# Substitutions in an antibody Fv modelled against G10 protein

The target was G10 protein: MPRIRTTQTRPPPEGFEEIEPILEEYETKMRDAENETHEGKRKAESVWPIMRITHMRSRYIYDLFYKREAISRELYEWLLEQKYADAALIAKWKRLDAHLWNAYIALD

Starting Fv (chains H: and L:, each numbered sequentially; unprefixed residues are the target's): VH: QVQLQESGAEVMKPGASVKISCKATGYTFDKNIMEWMKQRPGGGLEYIGEINMKTGEAYYNEKFKGKATFTADTSSNTAYMQLSSLTSEDSAVYYCARLINPRLYWGQGTTLTVSS VL: DIELTQSPATLSVTPGDSVSLSCRASQSLLVGLHWYQQKSHEPPRLLIKYAKRLESGIPSRFSGSGSGTDFTLSINSVETEDFGMYFCGQIFTGPITFGGGTKLEIK

Modelled complex:
């Protein structure tokens, strides 16, 4: 179920305005993909799926927080709360990356 | 406000080694990554690599493997870059930087001159 | 690694001219491309973030356009303080990378 925003939703933390442009680009790509599908033009295998764009947005947020350490934890958690990223998908990536990192530490 | 203070300019002879420091001060959220860049006179910026100051894990641009070595002292919030076997090609300004999306916060630069 | 190709390498202009600088990325950055100005003996200064957004304190004669792989920085009516080096850069995809730069110099 999509989350419904209200006037009581807490305001974005500091730093959101600096990530908003790329999030808007992902939103635009999702709208374009949705409109293309609704226009009834189809080929069996050639539609750019909305789920792939959502996956890319989640990866962007994950990398920015965990790999780059370039946004605060407060902003990251707010982005998850607002459904800009898929928390289950991120949990999967954390497990995969932790496995490789543990193997690297063992070589020390 | 993030502030990065690098060590002073260095004049070195070929074959020597030098250690450049970068002290971070000011408020930051849980930022552990320090970036290092090289810029030769009149040239572009080259990424040398980065260090996670908490874990000590470092990544080097292939071009700088064997040339640069990163270390860090978390108690003083200071990152170090050692350059070994200096040649005239190492004469440049060296920057440390921190990324707080989308801004890089730069040190003032350390000028290294390698001459006979 | 993302490769950023800037052109031209040098622009020789008279104050009051309008100019455009090009940056091409080896793969799509969406709008994740930033523009920097560098004066002698200083670190780079951010001018344009996310291809099109003017950084606070930067004069409105600077503007940016483009997305994906092709990006442009424009300066309307160059002032004497604008001469120097201009770099495009990306800070997200893989190692941080910069273009080779465009030198804006007085004719």
């Amino acid at each position: 179920m999509p989350r419904i925003r209200t006037t009581q939703t807490r305001p974005p933390p500091e730093g959101f305005e600096e990530i908003e442009p790329i999030l808007e680009e992902y939103e635009t790509k999702m709208r374009d993909a949705e409109n293309e599908t609704h226009e009834g033009k189809r080929k069996a295998e050639s539609v750019w799926p909305i789920m792939r764009i959502t996956h890319m947005r989640s990866r962007y947020i994950y990398d920015l927080f965990y790999k780059r350490e370039a946004i605060s934890r407060e902003l990251y958690e707010w982005l998850l709360e607002q459904k800009y990223a898929d928390a289950a998908l991120i949990a999967k990536w954390k497990r995969l990356d932790a496995h490789l990192w543990n193997a690297y530490i063992a070589l020390d | 406000q993030v502030q990065l203070q690098e060590s002073g300019a260095e004049v070195m002879k070929p074959g020597a080694s030098v250690k450049i420091s970068c002290k971070a001060t000011g408020y930051t959220f849980d930022k552990n990554i320090m970036e290092w860049m090289k810029q030769r006179p009149g040239g572009g910026l080259e990424y040398i690599g980065e260090i996670n100051m908490k874990t000590g894990e470092a990544y080097y641009n292939e071009k700088f493997k064997g040339k640069a070595t990163f270390t860090a002292d978390t108690s003083s919030n200071t990152a170090y870059m050692q350059l070994s076997s200096l040649t005239s090609e190492d004469s440049a300004v060296y920057y440390c930087a921190r990324l707080i999306n989308p801004r890089l916060y730069w040190g003032q630069g350390t000028t290294l001159t390698v001459s006979s | 690694d993302i490769e950023l190709t800037q052109s031209p390498a040098t622009l020789s202009v008279t104050p009051g001219d309008s100019v455009s600088l090009s940056c091409r990325a080896s793969q799509s950055l969406l709008v994740g491309l930033h523009w920097y100005q560098q004066k002698s003996h200083e670190p780079p200064r951010l001018l344009i973030k996310y291809a099109k957004r003017l950084e606070s304190g930067i004069p409105s004669r600077f503007s940016g356009s483009g997305s994906g792989t092709d990006f442009t920085l424009s300066i309307n009516s160059v002032e004497t303080e604008d001469f120097g080096m201009y770099f495009c850069g990306q800070i997200f995809t893989g190692p941080i990378t910069f273009g080779g730069g465009t030198k804006l110099e007085i004719k």

All structures and binding outcomes here were computed, and none was measured.

## L:L30I + L:I96R

L:Leu30, in CDR-L1, lay against Ile22, Tyr26 and Lys29, while L:Ile96 in CDR-L3 grazed Arg68. Predicted binding was sharply reduced relative to the starting design, the initial incumbent. No reliable pose emerged. Earlier branching at L:30 or a positive charge near Arg68 could each have been responsible.

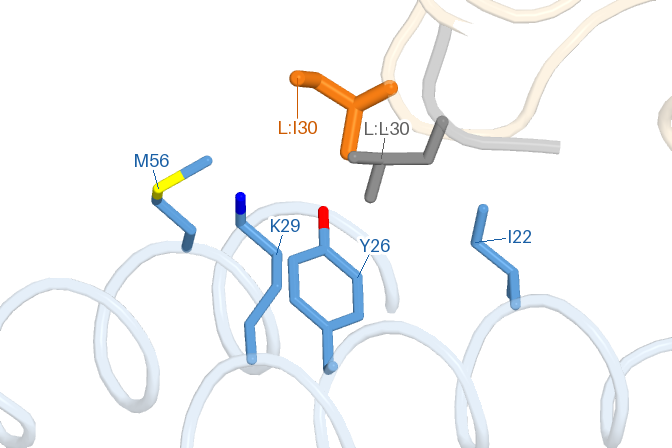
L:L30I overlaid on the incumbent's pose near Ile22, Tyr26 and Lys29, with the old side chain gray, the new one orange and target residues blue. Each close-up shows one of several predicted models, with close polar atoms joined by dashes; the text counts only contacts that most of the models share.

## H:N101G

H:Asn101, in CDR-H3, hydrogen-bonded to the Glu18 backbone, touched Leu64 and Ala70, and made a backbone-to-backbone hydrogen bond with Ala70. The calculation strongly disfavored glycine and could not place the candidate with confidence. Removing the side chain probably cost an anchor and loosened the loop.

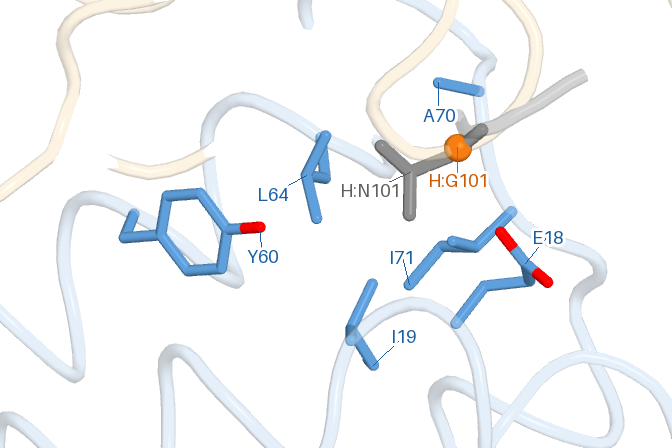
H:N101G with Glu18, Leu64 and Ala70.

## L:Y50W

L:Tyr50, in CDR-L2, hydrogen-bonded to the Glu18 backbone and rested against Glu18 and Pro21. The modelled interface deteriorated badly, leaving no dependable pose. Tryptophan is bulkier and lacks the hydroxyl, so it may have fitted neither the space nor the hydrogen bond.

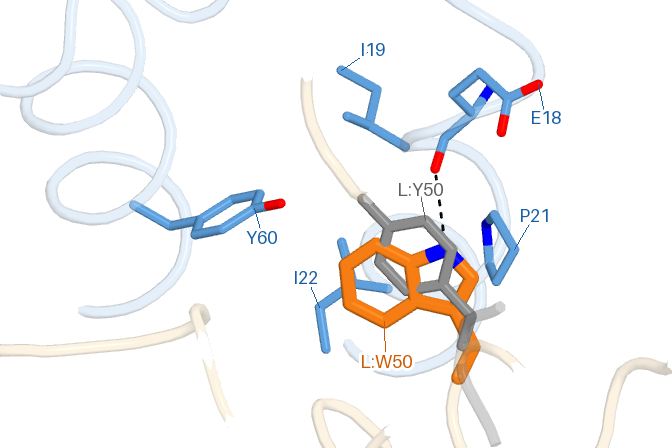
L:Y50W beside Glu18, Pro21 and Ile22.

## H:N101I

This candidate put isoleucine in place of the asparagine bridging Glu18 and Ala70. The predicted effect was strongly negative, and the binding mode was unresolved. Isoleucine offers bulk but no side-chain hydrogen bonding, which suggests that this pose relied on the amide.

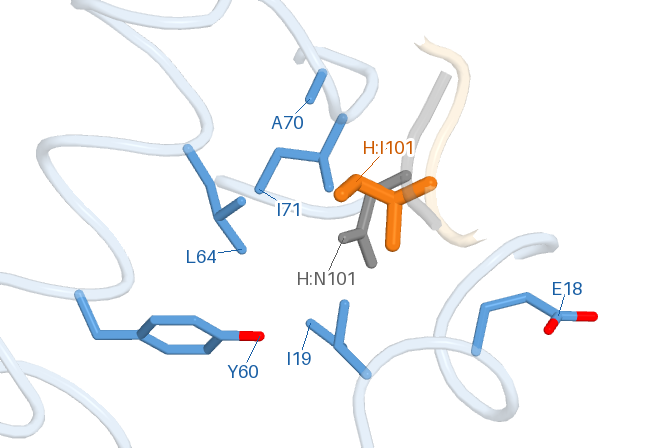
H:N101I among Glu18, Leu64 and Ala70.

## L:T93L

L:Thr93, in CDR-L3, made only marginal contact with Arg68. Predicted binding improved, and this candidate became the incumbent. Leucine brushed Arg68, Tyr104 and Ile105, while H:Tyr59 gained contact with Trp101. The longer nonpolar side chain may have helped the Fv settle against the target's C-terminal region, although its own contacts were light.

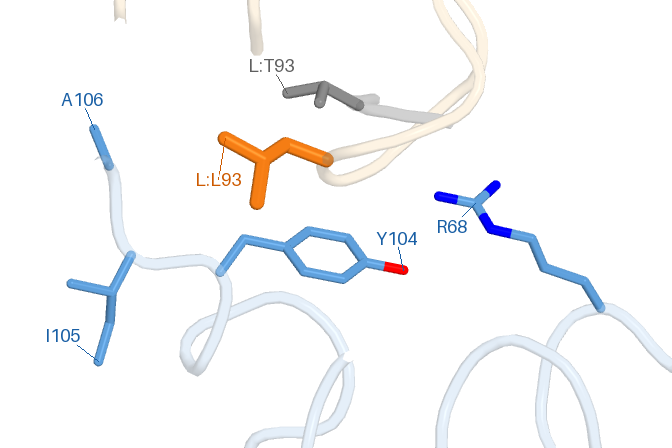
L:T93L near Arg68, Tyr104 and Ile105.

## H:L99R

H:Leu99, in CDR-H3, sat against Arg68 and Ala70. Arginine was heavily disfavored by the calculation, with no trustworthy pose. A long, positive side chain was probably a poor replacement for nonpolar packing next to another arginine.

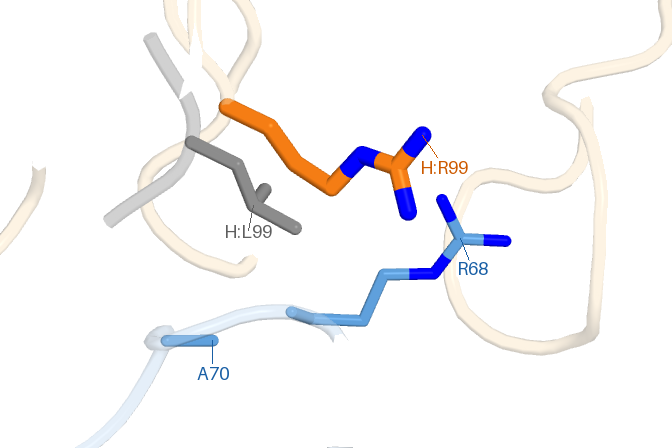
H:L99R next to Arg68 and Ala70.

## H:F29H + H:N52Y

H:Phe29, in CDR-H1, covered Ala70, Ile71 and Ser72, and H:Asn52 in CDR-H2 just reached Glu69. Predicted binding fell steeply.

Histidine kept Ala70 and Ile71 but lost Ser72. Tyrosine hydrogen-bonded to the Lys67 backbone and met Glu69 and Trp101. Elsewhere, H:Ile33 gained contact with Arg68, but H:Asn32 lost a hydrogen bond to Glu69. The gains apparently did not offset the disturbed grip on this loop, though neither substitution could be blamed alone.

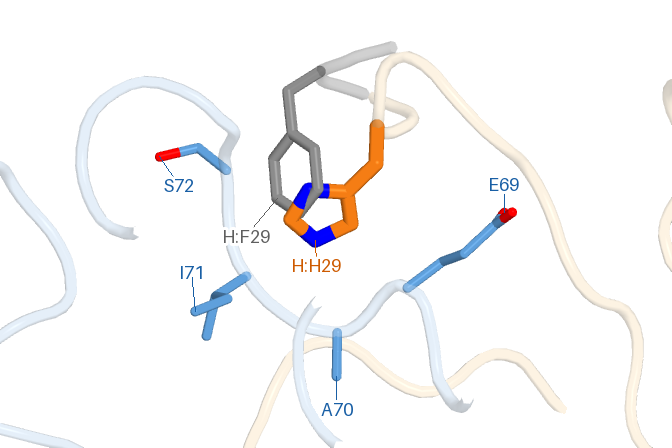
H:F29H alongside Glu69, Ala70, Ile71 and Ser72.

## L:L30T + L:G94E

In the incumbent, L:Leu30 contacted Ile22, Glu25, Tyr26, Lys29 and Leu107. L:Gly94, in CDR-L3, hydrogen-bonded to Arg68 through its backbone. The pair had a large negative predicted effect and yielded no credible pose. Threonine may have underfilled the leucine's site, and glutamate may have strained the loop at the glycine.

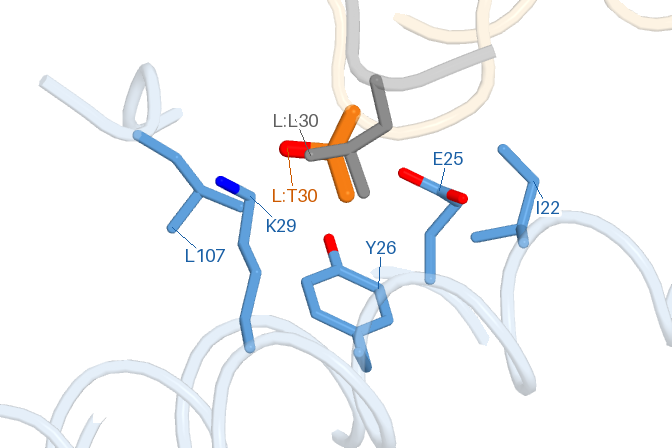
L:L30T overlaid on the incumbent's pose by Ile22, Glu25, Tyr26, Lys29 and Leu107.

## L:V31H + L:I91K

L:Val31, in CDR-L1, touched Pro21 and Glu25. L:Ile91, in CDR-L3, leaned on Arg68 and bonded to it through its backbone. The modelled interface deteriorated severely, and placement became uncertain. Histidine could have crowded the target helix, or lysine could have repelled Arg68.

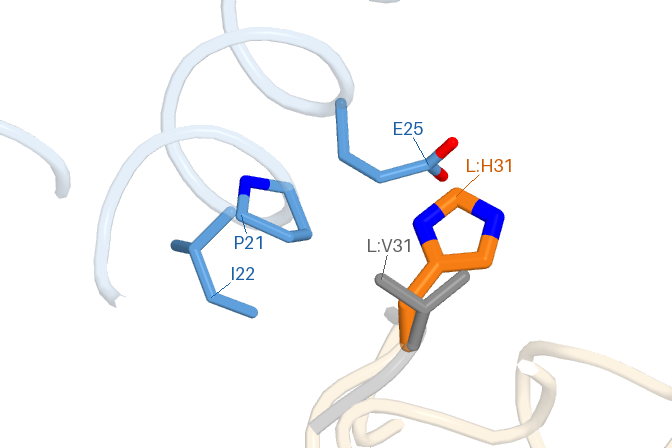
L:V31H overlaid on the incumbent's pose near Pro21, Ile22 and Glu25.

## H:N101R + L:L30E

These substitutions replaced the asparagine linking Glu18 to Ala70 and the leucine lying against Ile22 and Tyr26. Predicted binding was essentially unchanged, and the incumbent stayed.

The pose, however, was different. H:Arg101 hydrogen-bonded to Gln82, while L:Glu30 touched Pro11 and Pro13, bonded to the Glu14 backbone, and sat near the like charges of Glu14 and Glu74. The tie therefore gave no evidence that the original site tolerated either residue.

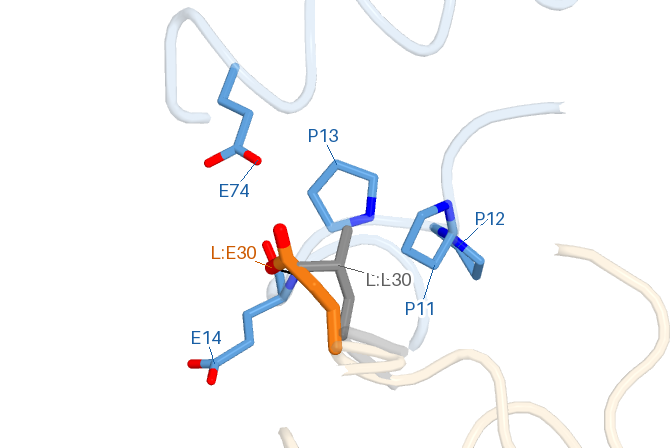
L:L30E with the old binder overlaid on the new pose, near Pro11, Pro13, Glu14 and Glu74.

## L:L30D + L:V31N

L:Leu30 and L:Val31 together covered the helical face running from Pro21 to Lys29. The calculation strongly disfavored this candidate and settled on no convincing pose. The polar replacements probably gave up hydrophobic packing, and aspartate may also have been repelled by Glu25.

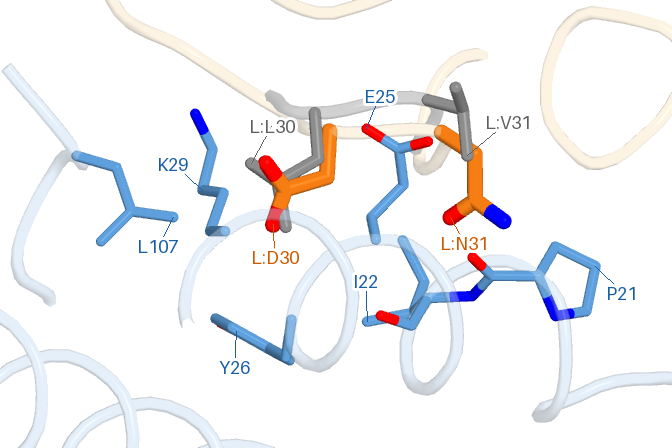
L:L30D + L:V31N overlaid on the incumbent's pose by Pro21, Ile22, Glu25 and Tyr26.

## H:K54R

H:Lys54, in CDR-H2, had no persistent contact with the target. The predicted effect was neutral, so the substitution was not kept. Arginine found no partner either, as might be expected of a conservative exchange outside the interface.

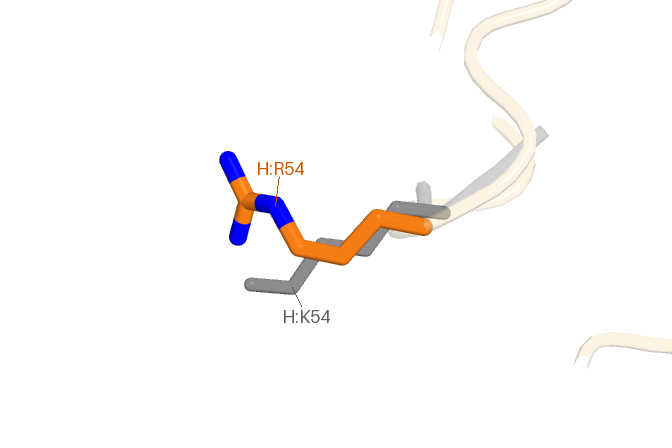
H:K54R, with no target residue near enough to draw.

## H:P102N

H:Pro102, in CDR-H3, rested against Glu18. Predicted binding was greatly reduced.

Asparagine touched Ile19 and hydrogen-bonded to Tyr60, but neighboring H:Asn101 traded its hydrogen bond to the Glu18 backbone for simple contact. H:Ile33 also lost Glu69, and H:Tyr59 lost Trp101. Proline's rigidity had probably held the loop in a shape that supported those interactions.

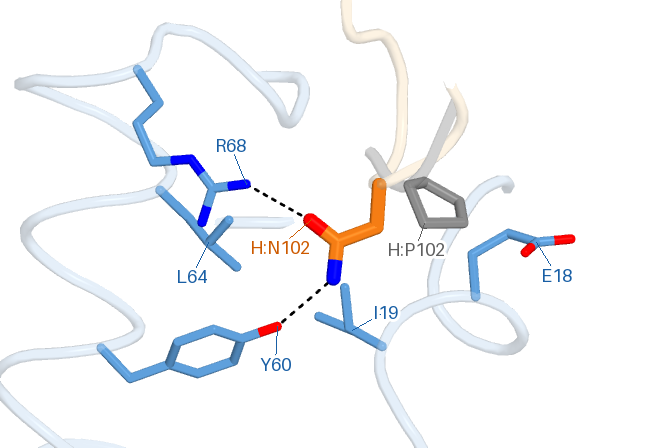
H:P102N with Glu18, Ile19 and Tyr60.

## H:K31G + L:I91T

H:Lys31, in CDR-H1, hydrogen-bonded to the backbones of Arg68 and Glu69 and lay along Glu69. L:Ile91 held Arg68 through packing and a backbone hydrogen bond. The modelled interface improved, making this candidate the incumbent, with L:T93L retained.

Glycine only skimmed Glu69. Threonine gave up the packing but kept the backbone bond, and L:Phe92 regained the backbone bond to Arg68 seen in the starting design. Smaller side chains may have let Arg68 sit better against CDR-L3, but the contacts did not fully explain the gain, and neither substitution was tested alone.

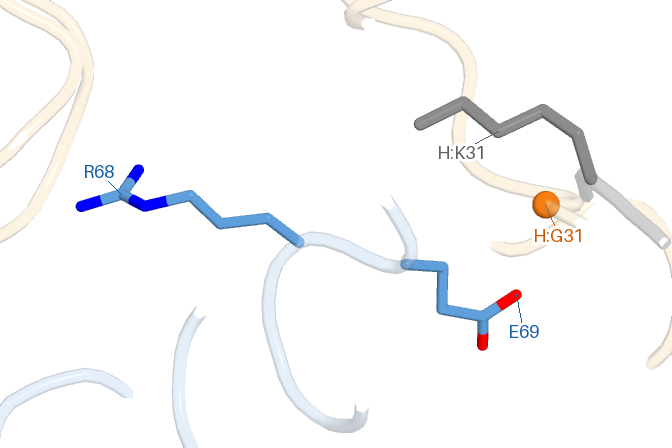
H:K31G beside Arg68 and Glu69.

## H:M53Q + H:E57S

Neither H:Met53 nor H:Glu57, both in CDR-H2, engaged the target consistently. The calculation was about indifferent to the pair, and the incumbent remained. Glutamine and serine also made no lasting contacts, which probably explained the tolerance.

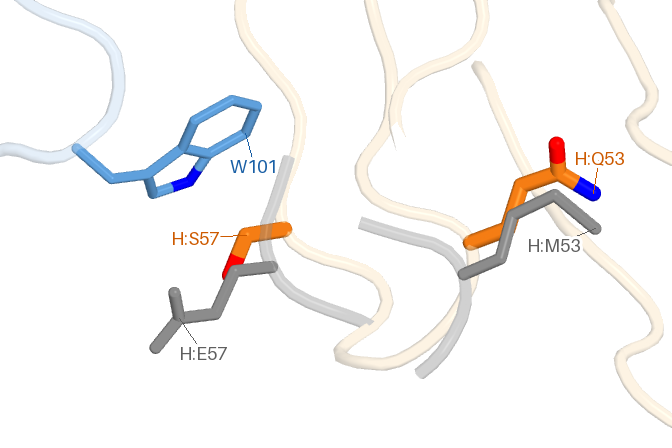
H:M53Q + H:E57S with Trp101.

## H:F29Y + L:G94V

H:Phe29 spanned Ala70 to Ser72, and the L:Gly94 backbone bonded to Arg68. The predicted effect was markedly negative.

Tyrosine kept Ile71 and Ser72 but lost Ala70. Valine touched Asp63 and Arg68 without the glycine's hydrogen bond. L:Phe92 also lost its bond to Arg68, and L:Pro95 lost contact with Trp101. That pattern suggested a distorted CDR-L3, although the tyrosine may have contributed too.

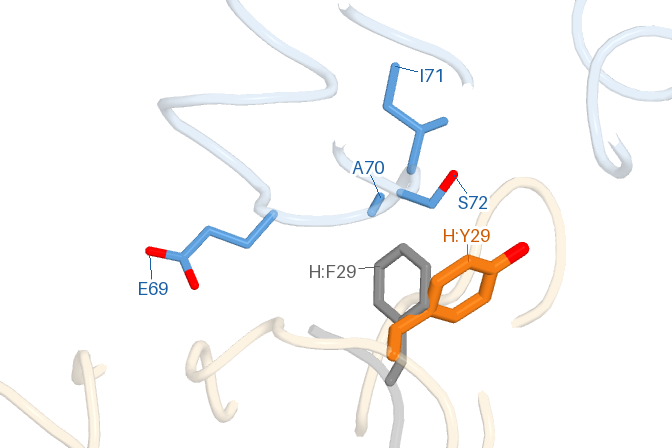
H:F29Y near Ala70, Ile71 and Ser72.

## H:I100F

H:Ile100, in CDR-H3, had only a glancing contact with Ala70. The modelled interface became much poorer with phenylalanine.

The ring made no stable target contact, H:Leu99 lost Arg68, and H:Asn101 lost its hydrogen bonds to Glu18 and Ala70. Despite touching so little, isoleucine probably helped position its neighbors.

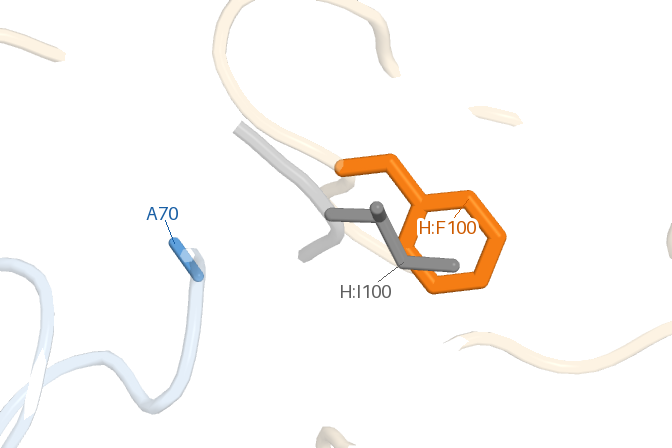
H:I100F near Ala70.

## L:G94E

Here the glycine whose backbone bonded to Arg68 was replaced on its own. Predicted binding was reduced, though less severely than in the earlier pairing with L:L30T.

Glutamate lay against Arg68 and formed a salt bridge with it, but the backbone hydrogen bond disappeared, as did the contact between L:Pro95 and Trp101. Valine had shown the same losses, suggesting that glycine allowed a loop shape worth more than the added charge pair.

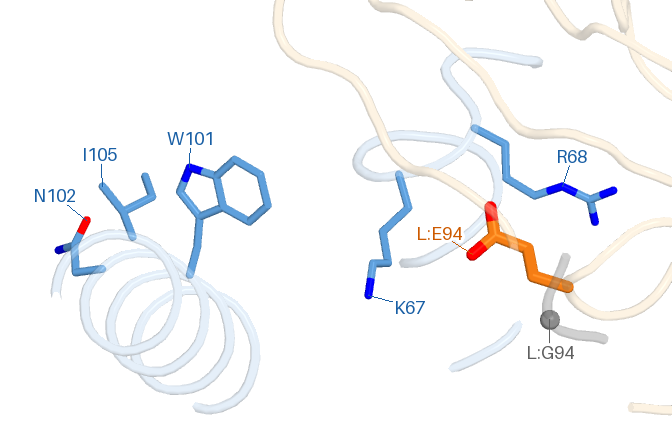
L:G94E with Arg68, Trp101 and Ile105.

## The final design

The best design carried L:T93L + H:K31G + L:I91T. Its predicted binding was much improved over the start, and its interface was modelled with confidence.

Final sequence: VH: QVQLQESGAEVMKPGASVKISCKATGYTFDGNIMEWMKQRPGGGLEYIGEINMKTGEAYYNEKFKGKATFTADTSSNTAYMQLSSLTSEDSAVYYCARLINPRLYWGQGTTLTVSS VL: DIELTQSPATLSVTPGDSVSLSCRASQSLLVGLHWYQQKSHEPPRLLIKYAKRLESGIPSRFSGSGSGTDFTLSINSVETEDFGMYFCGQTFLGPITFGGGTKLEIK

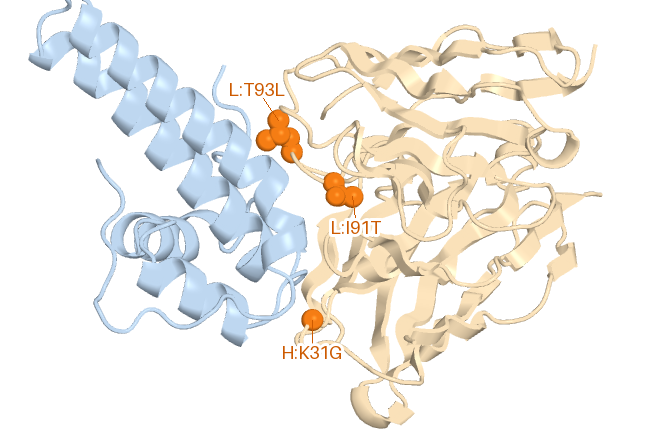
The final complex, with the target pale blue, the binder pale orange and side chains that differ from the start as orange spheres.

## What the predictions favored against this target

On the helix from Glu18 to Lys29, the predictions favored nonpolar packing flanked by polar anchors. L:Leu30 and L:Val31 covered the helical face, and L:Tyr50 supplied a ring and a hydrogen bond to the Glu18 backbone. H:Arg103 and L:Lys49 formed salt bridges with Glu18, and L:Arg53 with Glu24, although these were never varied.

Around Arg68 to Ser72, backbone geometry appeared to matter most. The favored arrangement had L:Thr91, L:Phe92 and L:Gly94 offering backbone hydrogen bonds to Arg68, the H:Asn32 and H:Asn52 amides at Glu69, and phenylalanine at H:29. CDR-H3 fared best with nonpolar H:Leu99 and H:Ile100, hydrogen-bonding H:Asn101 and rigid H:Pro102.

The predicted gains came from leucine at L:93, near Tyr104 and Ile105, and from jointly shrinking H:31 and L:91. The calculations argued against positive charges beside Arg68 and polar residues at L:30 and L:31, though much of that evidence came from paired substitutions. They also disfavored larger rings at L:50 or H:100 and replacing L:Gly94 or H:Pro102, even when the newcomer made an attractive contact of its own.